Redesigning a minibinder against a DNA methyltransferase

Our target is methylated-DNA--[protein]-cysteine S-methyltransferase from Methanomicrobia, with this sequence: MDESETFQEAVLKLVMRIPKGRVTTYGSIATEIKGSVHAARAVGQALARNPRPGVIPCHRVVRSDGDVGGYSRGIAKKIELLRAEGIEIEGRRVKNINEVLFQFSSFSSVETG

We start from this 76-residue minibinder: SRRERRERIRDRIVRILLRVLEEEGLSAELREIMNEFLDEVGELWIDLVEEGIINVEDEEFEEFIREDFLDYRRDR

Co-folded model of the target and the binder:
Amino acid sequence: MDESETFQEAVLKLVMRIPKGRVTTYGSIATEIKGSVHAARAVGQALARNPRPGVIPCHRVVRSDGDVGGYSRGIAKKIELLRAEGIEIEGRRVKNINEVLFQFSSFSSVETG
Amino acid sequence: SRRERRERIRDRIVRILLRVLEEEGLSAELREIMNEFLDEVGELWIDLVEEGIINVEDEEFEEFIREDFLDYRRDR
């Protein structure tokens, strides 16, 4: 890497990889960038300041318990966008999140569940 | 300077954590966990303040630091 990448830039790069109709979690992004879920709240703040929410799909990032979380253009808009992509939402929660969860790595080496 | 700005941000985070320690009960172990947190997670929050993503004066900033520290301690 020839130039320094900010934390926000790293987060937004990963968000660009989330396909339409899928979601990932703040913790998954945190783990991918820093190897630690303890960066999840910082990920949330980087996403709140997304300069191009219509282009960079930060609405596809949700909490691990399924709660949709915040969105720079409001939670109602986030739910609207997710539903338009075919994601079922009940109240504020993604219904059956495991069915739409996008993993940045297909490798699952954890020997305990 | 940049170093001085980062140190001021770090000092703000330290003050927040000291209030948490007062609430949780001071101990040498808890102070060590605080220092580990500052080096790992606190540095990230300093980066975010420098990037203009969050302001140390935002009411939410203290809550985020508090919640991250308590989670860090619980998982450690």
């Amino acid at each position: 890497m020839d130039e320094s990448e900010t934390f926000q830039e790293a987060v937004l790069k990963l968000v660009m990889r989330i396909p339409k109709g899928r979601v990932t979690t703040y913790g998954s992004i945190a783990t991918e960038i820093k190897g630690s879920v303890h960066a999840a709240r910082a990920v949330g703040q980087a996403l709140a300041r997304n300069p191009r929410p219509g282009v960079i799909p930060c609405h596809r990032v949700v909490r691990s318990d399924g709660d949709v979380g915040g969105y720079s253009r409001g939670i109602a808009k986030k739910i609207e966008l997710l539903r338009a992509e075919g994601i079922e939402i009940e109240g504020r929660r993604v219904k059956n999140i495991n069915e739409v969860l996008f993993q940045f790595s297909s490798f699952s080496s954890v020997e305990t569940g | 300077s940049r170093r001085e700005r980062r140190e001021r941000i770090r000092d703000r985070i330290v003050r927040i954590l000291l209030r948490v320690l007062e609430e949780e009960g001071l101990s040498a172990e808890l102070r060590e966990i605080m220092n580990e947190f500052l080096d790992e997670v606190g540095e990230l929050w300093i980066d975010l303040v420098e990037e203009g993503i969050i302001n140390v004066e935002d009411e939410e900033f203290e809550e985020f630091i508090r919640e991250d520290f308590l989670d860090y301690r619980r998982d450690r």

Every structure and change in binding here is a computed prediction, unconfirmed by measurement.

We begin with V41R, in the binder's second helix. For binding the target, it is predicted to be far inferior to the starting design, which remains our incumbent. V41 rests against the target's H38, whereas the arginine variant cannot be placed reliably on the target. A long, charged side chain may not fit where a compact valine does.

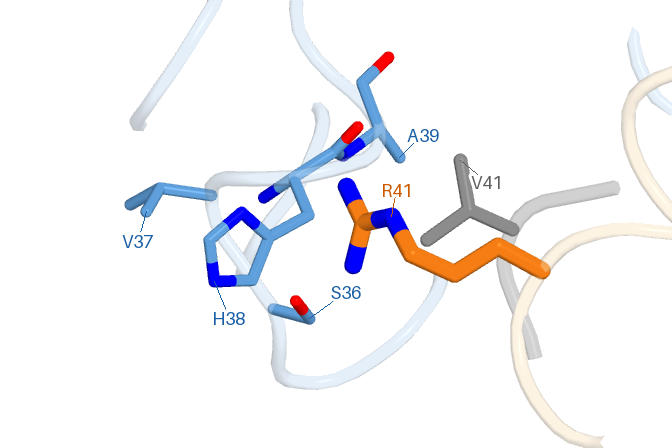
V41R is laid onto the earlier design's pose, with the old side chain gray, the new one orange and target residues S36, V37, H38 and A39 blue. In every panel, a dashed line is a polar contact in that particular model; the text follows the consensus of the predictions, so the two can differ.

Next come L30A in the second helix and V56P in the following loop. As a result, predicted affinity is gained, and both pass into the new incumbent. Neither position touches the target steadily, before or after, so contacts do not explain this. Proline might stiffen the loop, but we cannot credit either replacement alone.

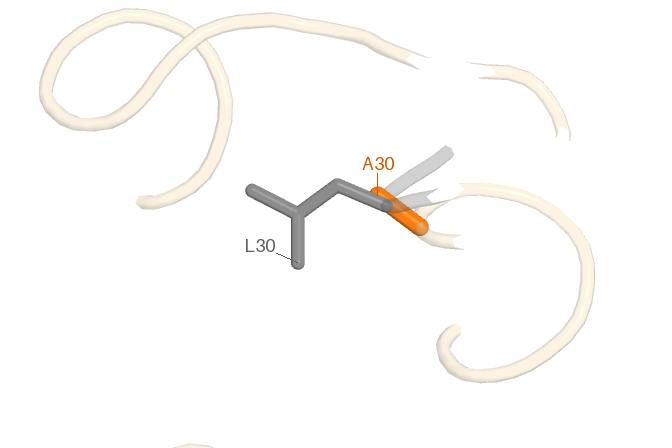
L30A is shown with no target residue near enough to draw.

Now we pair L48F in the second helix with D75E in the third. The thing to know about this pair is that it greatly weakens the modelled interaction, so we drop it. L48 lies against the target's F7 and A42, and D75 against its H38. The variant has no dependable bound arrangement. Phenylalanine may be too bulky, though either replacement could be responsible.

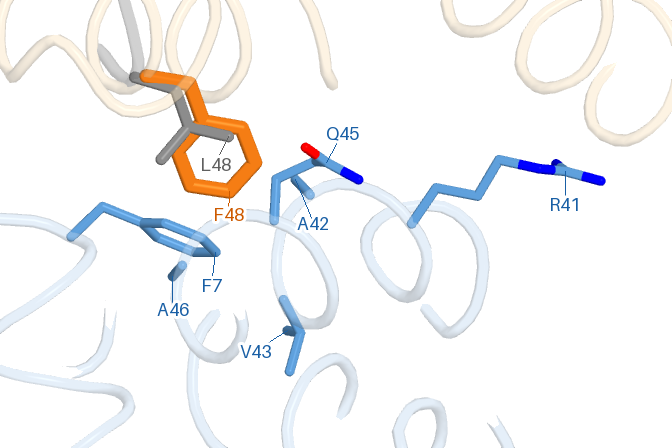
L48F is laid onto the earlier design's pose, near target residues F7, A42, Q45 and A46.

The Y72I variant, altered in the third helix, is expected to bind more strongly than the incumbent, and takes over. Both side chains touch the target's H38. Elsewhere, the binder's E40 gains a hydrogen bond to H38, its L48 reaches the target's A46, and its V41 replaces L44 against the target's A39. Perhaps the smaller isoleucine lets the helices settle more snugly.

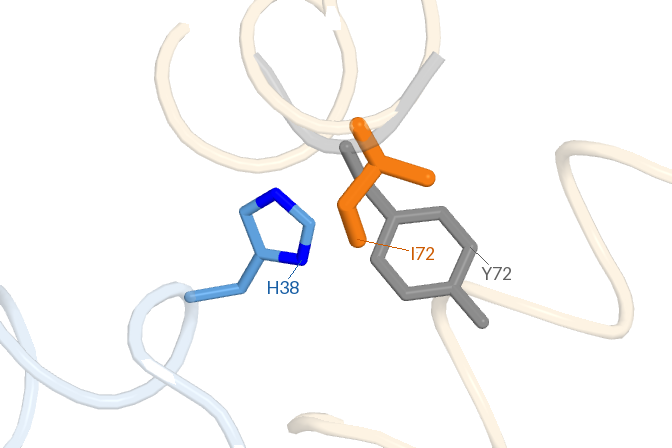
Y72I is shown beside the target's H38.

In terms of binding, E40Y in the second helix is computed to be far inferior to the incumbent. Glutamate hydrogen-bonds to the target's S36 and H38. Tyrosine instead leans on the target's K34 and S36 and bonds to the K34 backbone, while nearby nonpolar contacts shift. The ring seems a poor substitute for the carboxylate's polar partnerships, and E40 stays.

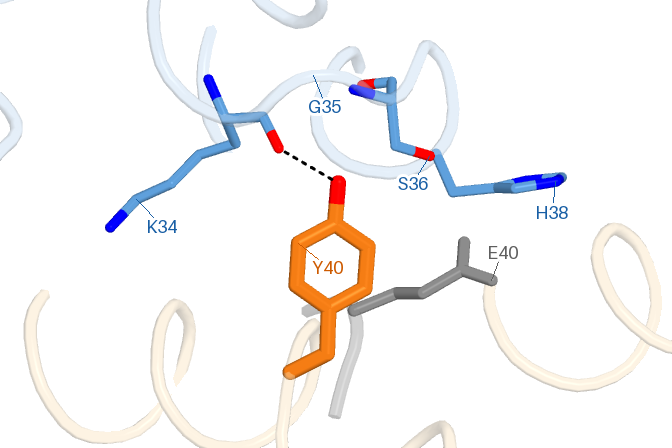
E40Y is shown with target residues K34, G35, S36 and H38.

With D75A, near the end of the third helix, predicted affinity is lost. Aspartate now hydrogen-bonds to the target's H38, which alanine only grazes, and the binder's E40 loses its bond to that histidine too. H38 seems to favor a polar partner here, so we retain D75.

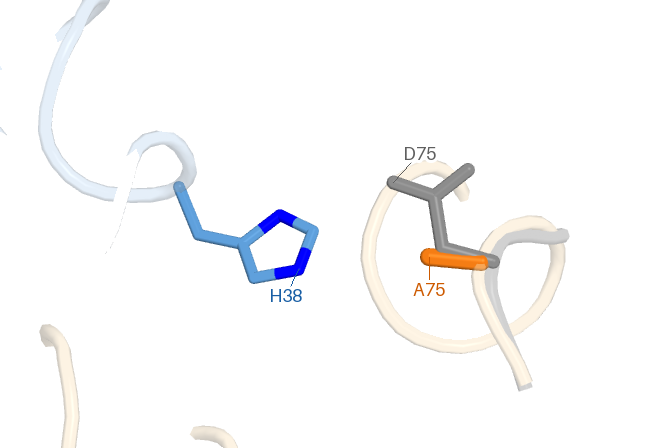
D75A is shown beside the target's H38.

Take E67Q and D71L together, both in the third helix. They weaken the modelled interaction, and neither is kept. Each original acid forms a salt bridge with the target's R41. Glutamine stays against that arginine without the charge, while leucine touches the target's H38 instead. Removing negative charge around R41 probably costs us, though this variant cannot divide the blame.

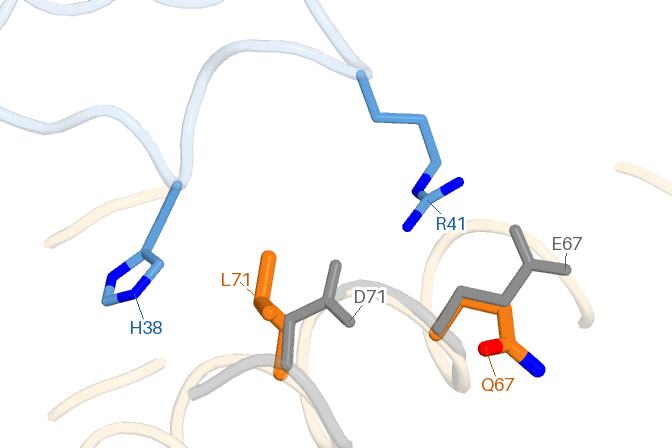
E67Q and D71L are shown with the target's H38 and R41.

Back in the second helix, the L48Y variant is expected to bind far more weakly than the incumbent. Leucine fits against the target's F7, A42 and A46. Tyrosine trades A46 for Q45 and hydrogen-bonds to the A42 backbone, but the binder's E51 loses contact with the target's T6 and its bonds to the backbone of F7 and Q8. Both variants with an aromatic residue at position 48 fare badly, which suggests limited room. We keep leucine.

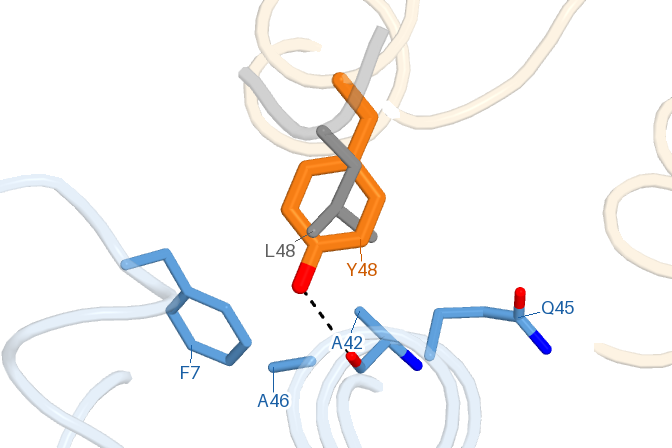
L48Y is shown among target residues F7, A42, Q45 and A46.

Now consider E67A with I72L, in the third helix. In predicted binding, they make the binder inferior to the incumbent, which stands. Alanine still touches the target's R41 but cannot form the salt bridge. Leucine still touches the target's H38, yet the contact changes that accompany Y72I are reversed. Lost charge, altered branching or both could matter.

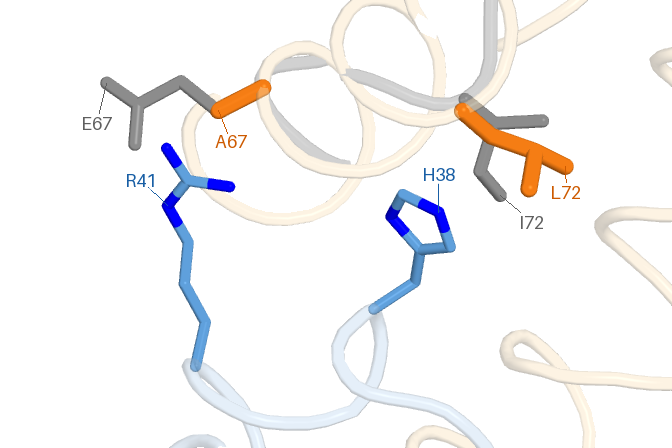
E67A and I72L are shown with the target's H38 and R41.

As a result of E51K, at the end of the second helix, computed affinity is neither clearly gained nor lost, and we keep glutamate. Lysine stays against the target's T6 but gives up touching F7 and bonding to the backbone of F7 and Q8. Meanwhile, the binder's D47 meets F7 and bonds to its backbone, and the binder's I54 reaches the target's Q45. These neighbors may compensate.

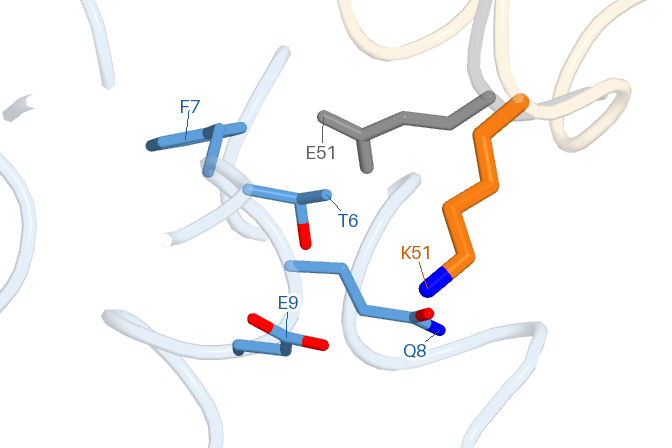
E51K is shown with target residues T6, F7, Q8 and E9.

The thing to know about L44W, in the second helix, is that it leaves the predicted strength of the interaction about the same, so the incumbent stays. Leucine touches the target's F7 and K34, and tryptophan adds H38 and A39. However, the binder's E40 loses its bonds to the target's S36 and H38, and the binder's V41 leaves H38. The gains and losses plausibly cancel.

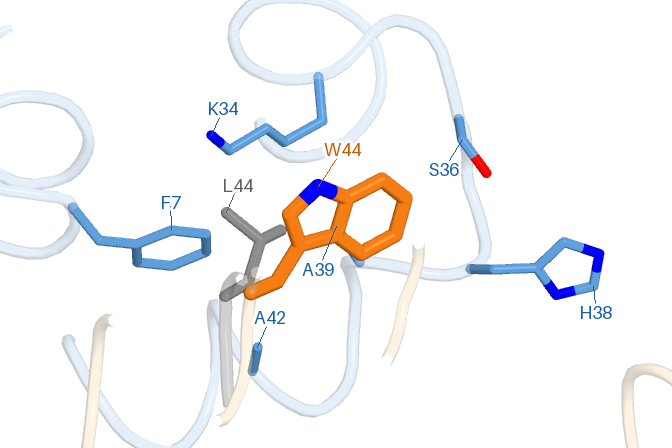
L44W is shown near target residues F7, K34, H38 and A39.

At the same position, the L44A variant is expected to show stronger binding, and becomes the incumbent. Alanine still meets the target's F7 and K34. The binder's D47 now touches F7 and forms a salt bridge with K34, and its I54 reaches the target's Q45, although E40 lets go of the target's H38 and V41 of its A39. Since tryptophan is tolerated, simple crowding is an unlikely explanation. More probably, a short side chain gives D47 access to the lysine.

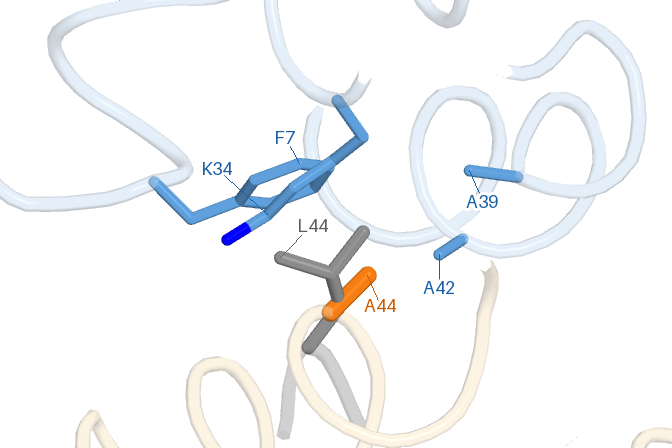
L44A is shown with target residues F7, K34, A39 and A42.

Next, W45Y in the second helix comes with I54E in the loop. Their modelled binding is far inferior to the incumbent's, and we discard both. Tryptophan spans the target's R41, A42 and Q45, whereas tyrosine reaches only A42, and the binder's D71 loses its salt bridge to R41. Position 54 touches Q45 either way. Losing the broad ring is a plausible cause, but the new charge could also contribute.

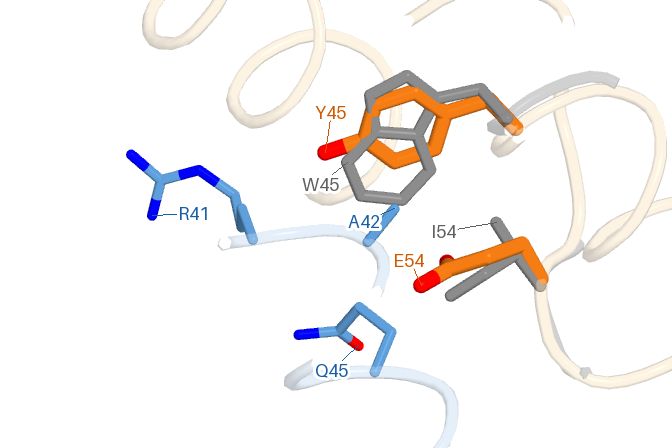
W45Y and I54E are shown with the target's R41, A42 and Q45.

With D68E, in the third helix, a great deal of predicted affinity is lost, so aspartate stays. It forms a salt bridge with the target's R41. Glutamate still touches R41, but bonds to its backbone instead and reaches the target's A39, while the binder's F64 comes away from the arginine. The charge is unchanged, so one extra methylene apparently spoils the geometry.

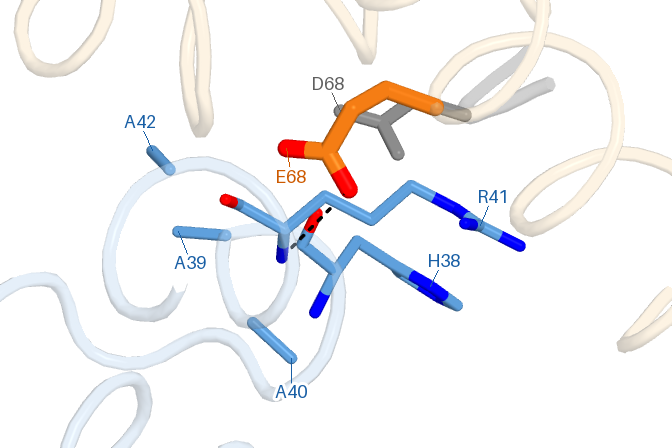
D68E is shown with target residues H38 through A42, including R41.

In the same helix, I72N greatly weakens the computed interaction, and is not adopted. Like isoleucine, asparagine lies against the target's H38, and it even adds a hydrogen bond. But the binder's E40 loses hold of the target's S36, and its F64 leaves the target's R41. A new hydrogen bond, it seems, need not repay the loss of a well-fitting nonpolar shape.

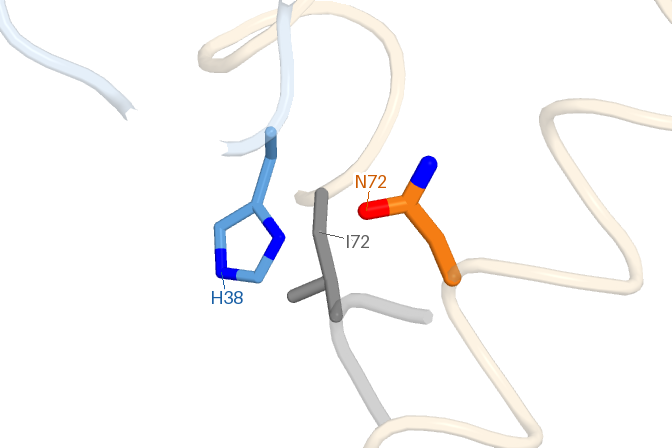
I72N is shown beside the target's H38.

The variant with E67Q alone is expected to bind about on par with the incumbent, which we keep. This third-helix position loses its salt bridge to the target's R41 but remains in contact. That points to D71L as the likelier liability in the earlier pairing, although the incumbent has since changed.

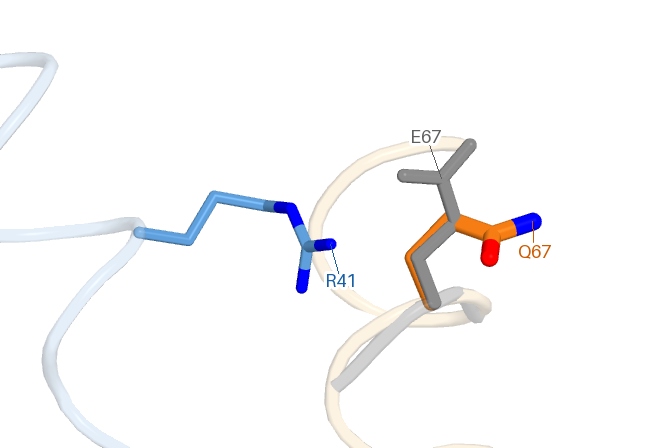
E67Q is shown beside the target's R41.

In terms of predicted binding, G52A, in the loop after the second helix, leaves the binder roughly level with the incumbent, and glycine stays. It has no steady target contact in this design, and alanine merely brushes the target's R49, so the added methyl probably has little to do.

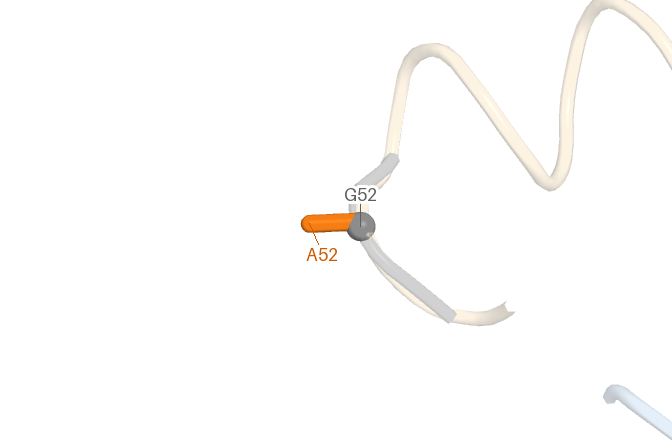
G52A is shown with no target residue near enough to draw.

The best design overall carries L30A, L44A, V56P and Y72I, and is predicted to bind far better than the start, with a confidently modelled interface. Here is its sequence: SRRERRERIRDRIVRILLRVLEEEGLSAEAREIMNEFLDEVGEAWIDLVEEGIINPEDEEFEEFIREDFLDIRRDR

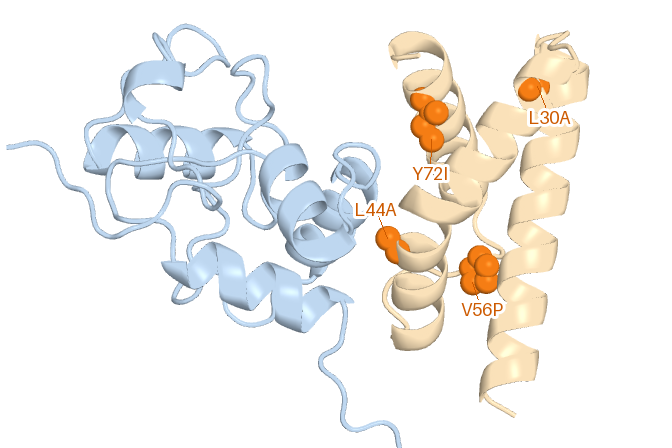
The final complex has the target in pale blue and the binder in pale orange, with side chains that differ from the start as orange spheres.

So what does this target want? Along the binder's second helix, the predictions favor a compact V41 against the target's H38, leucine at 48 against its F7, A42 and A46, and probably a broad tryptophan at 45 across its R41, A42 and Q45. They also favor glutamate at 40 to bond with the target's S36, and alanine at 44, with the binder's D47 pairing with the target's K34.

On the third helix, they favor acids around the target's R41, especially aspartate at 68 and probably at 71, with the binder's F64 alongside. The target's H38 is best served by isoleucine at 72 and aspartate at 75. Binder positions 51, 52 and 67 tolerate the single replacements tried. The predictions steer us away from arginine at 41, tyrosine at 40, aromatic rings at 48, a longer acid at 68, asparagine at 72 and alanine at 75.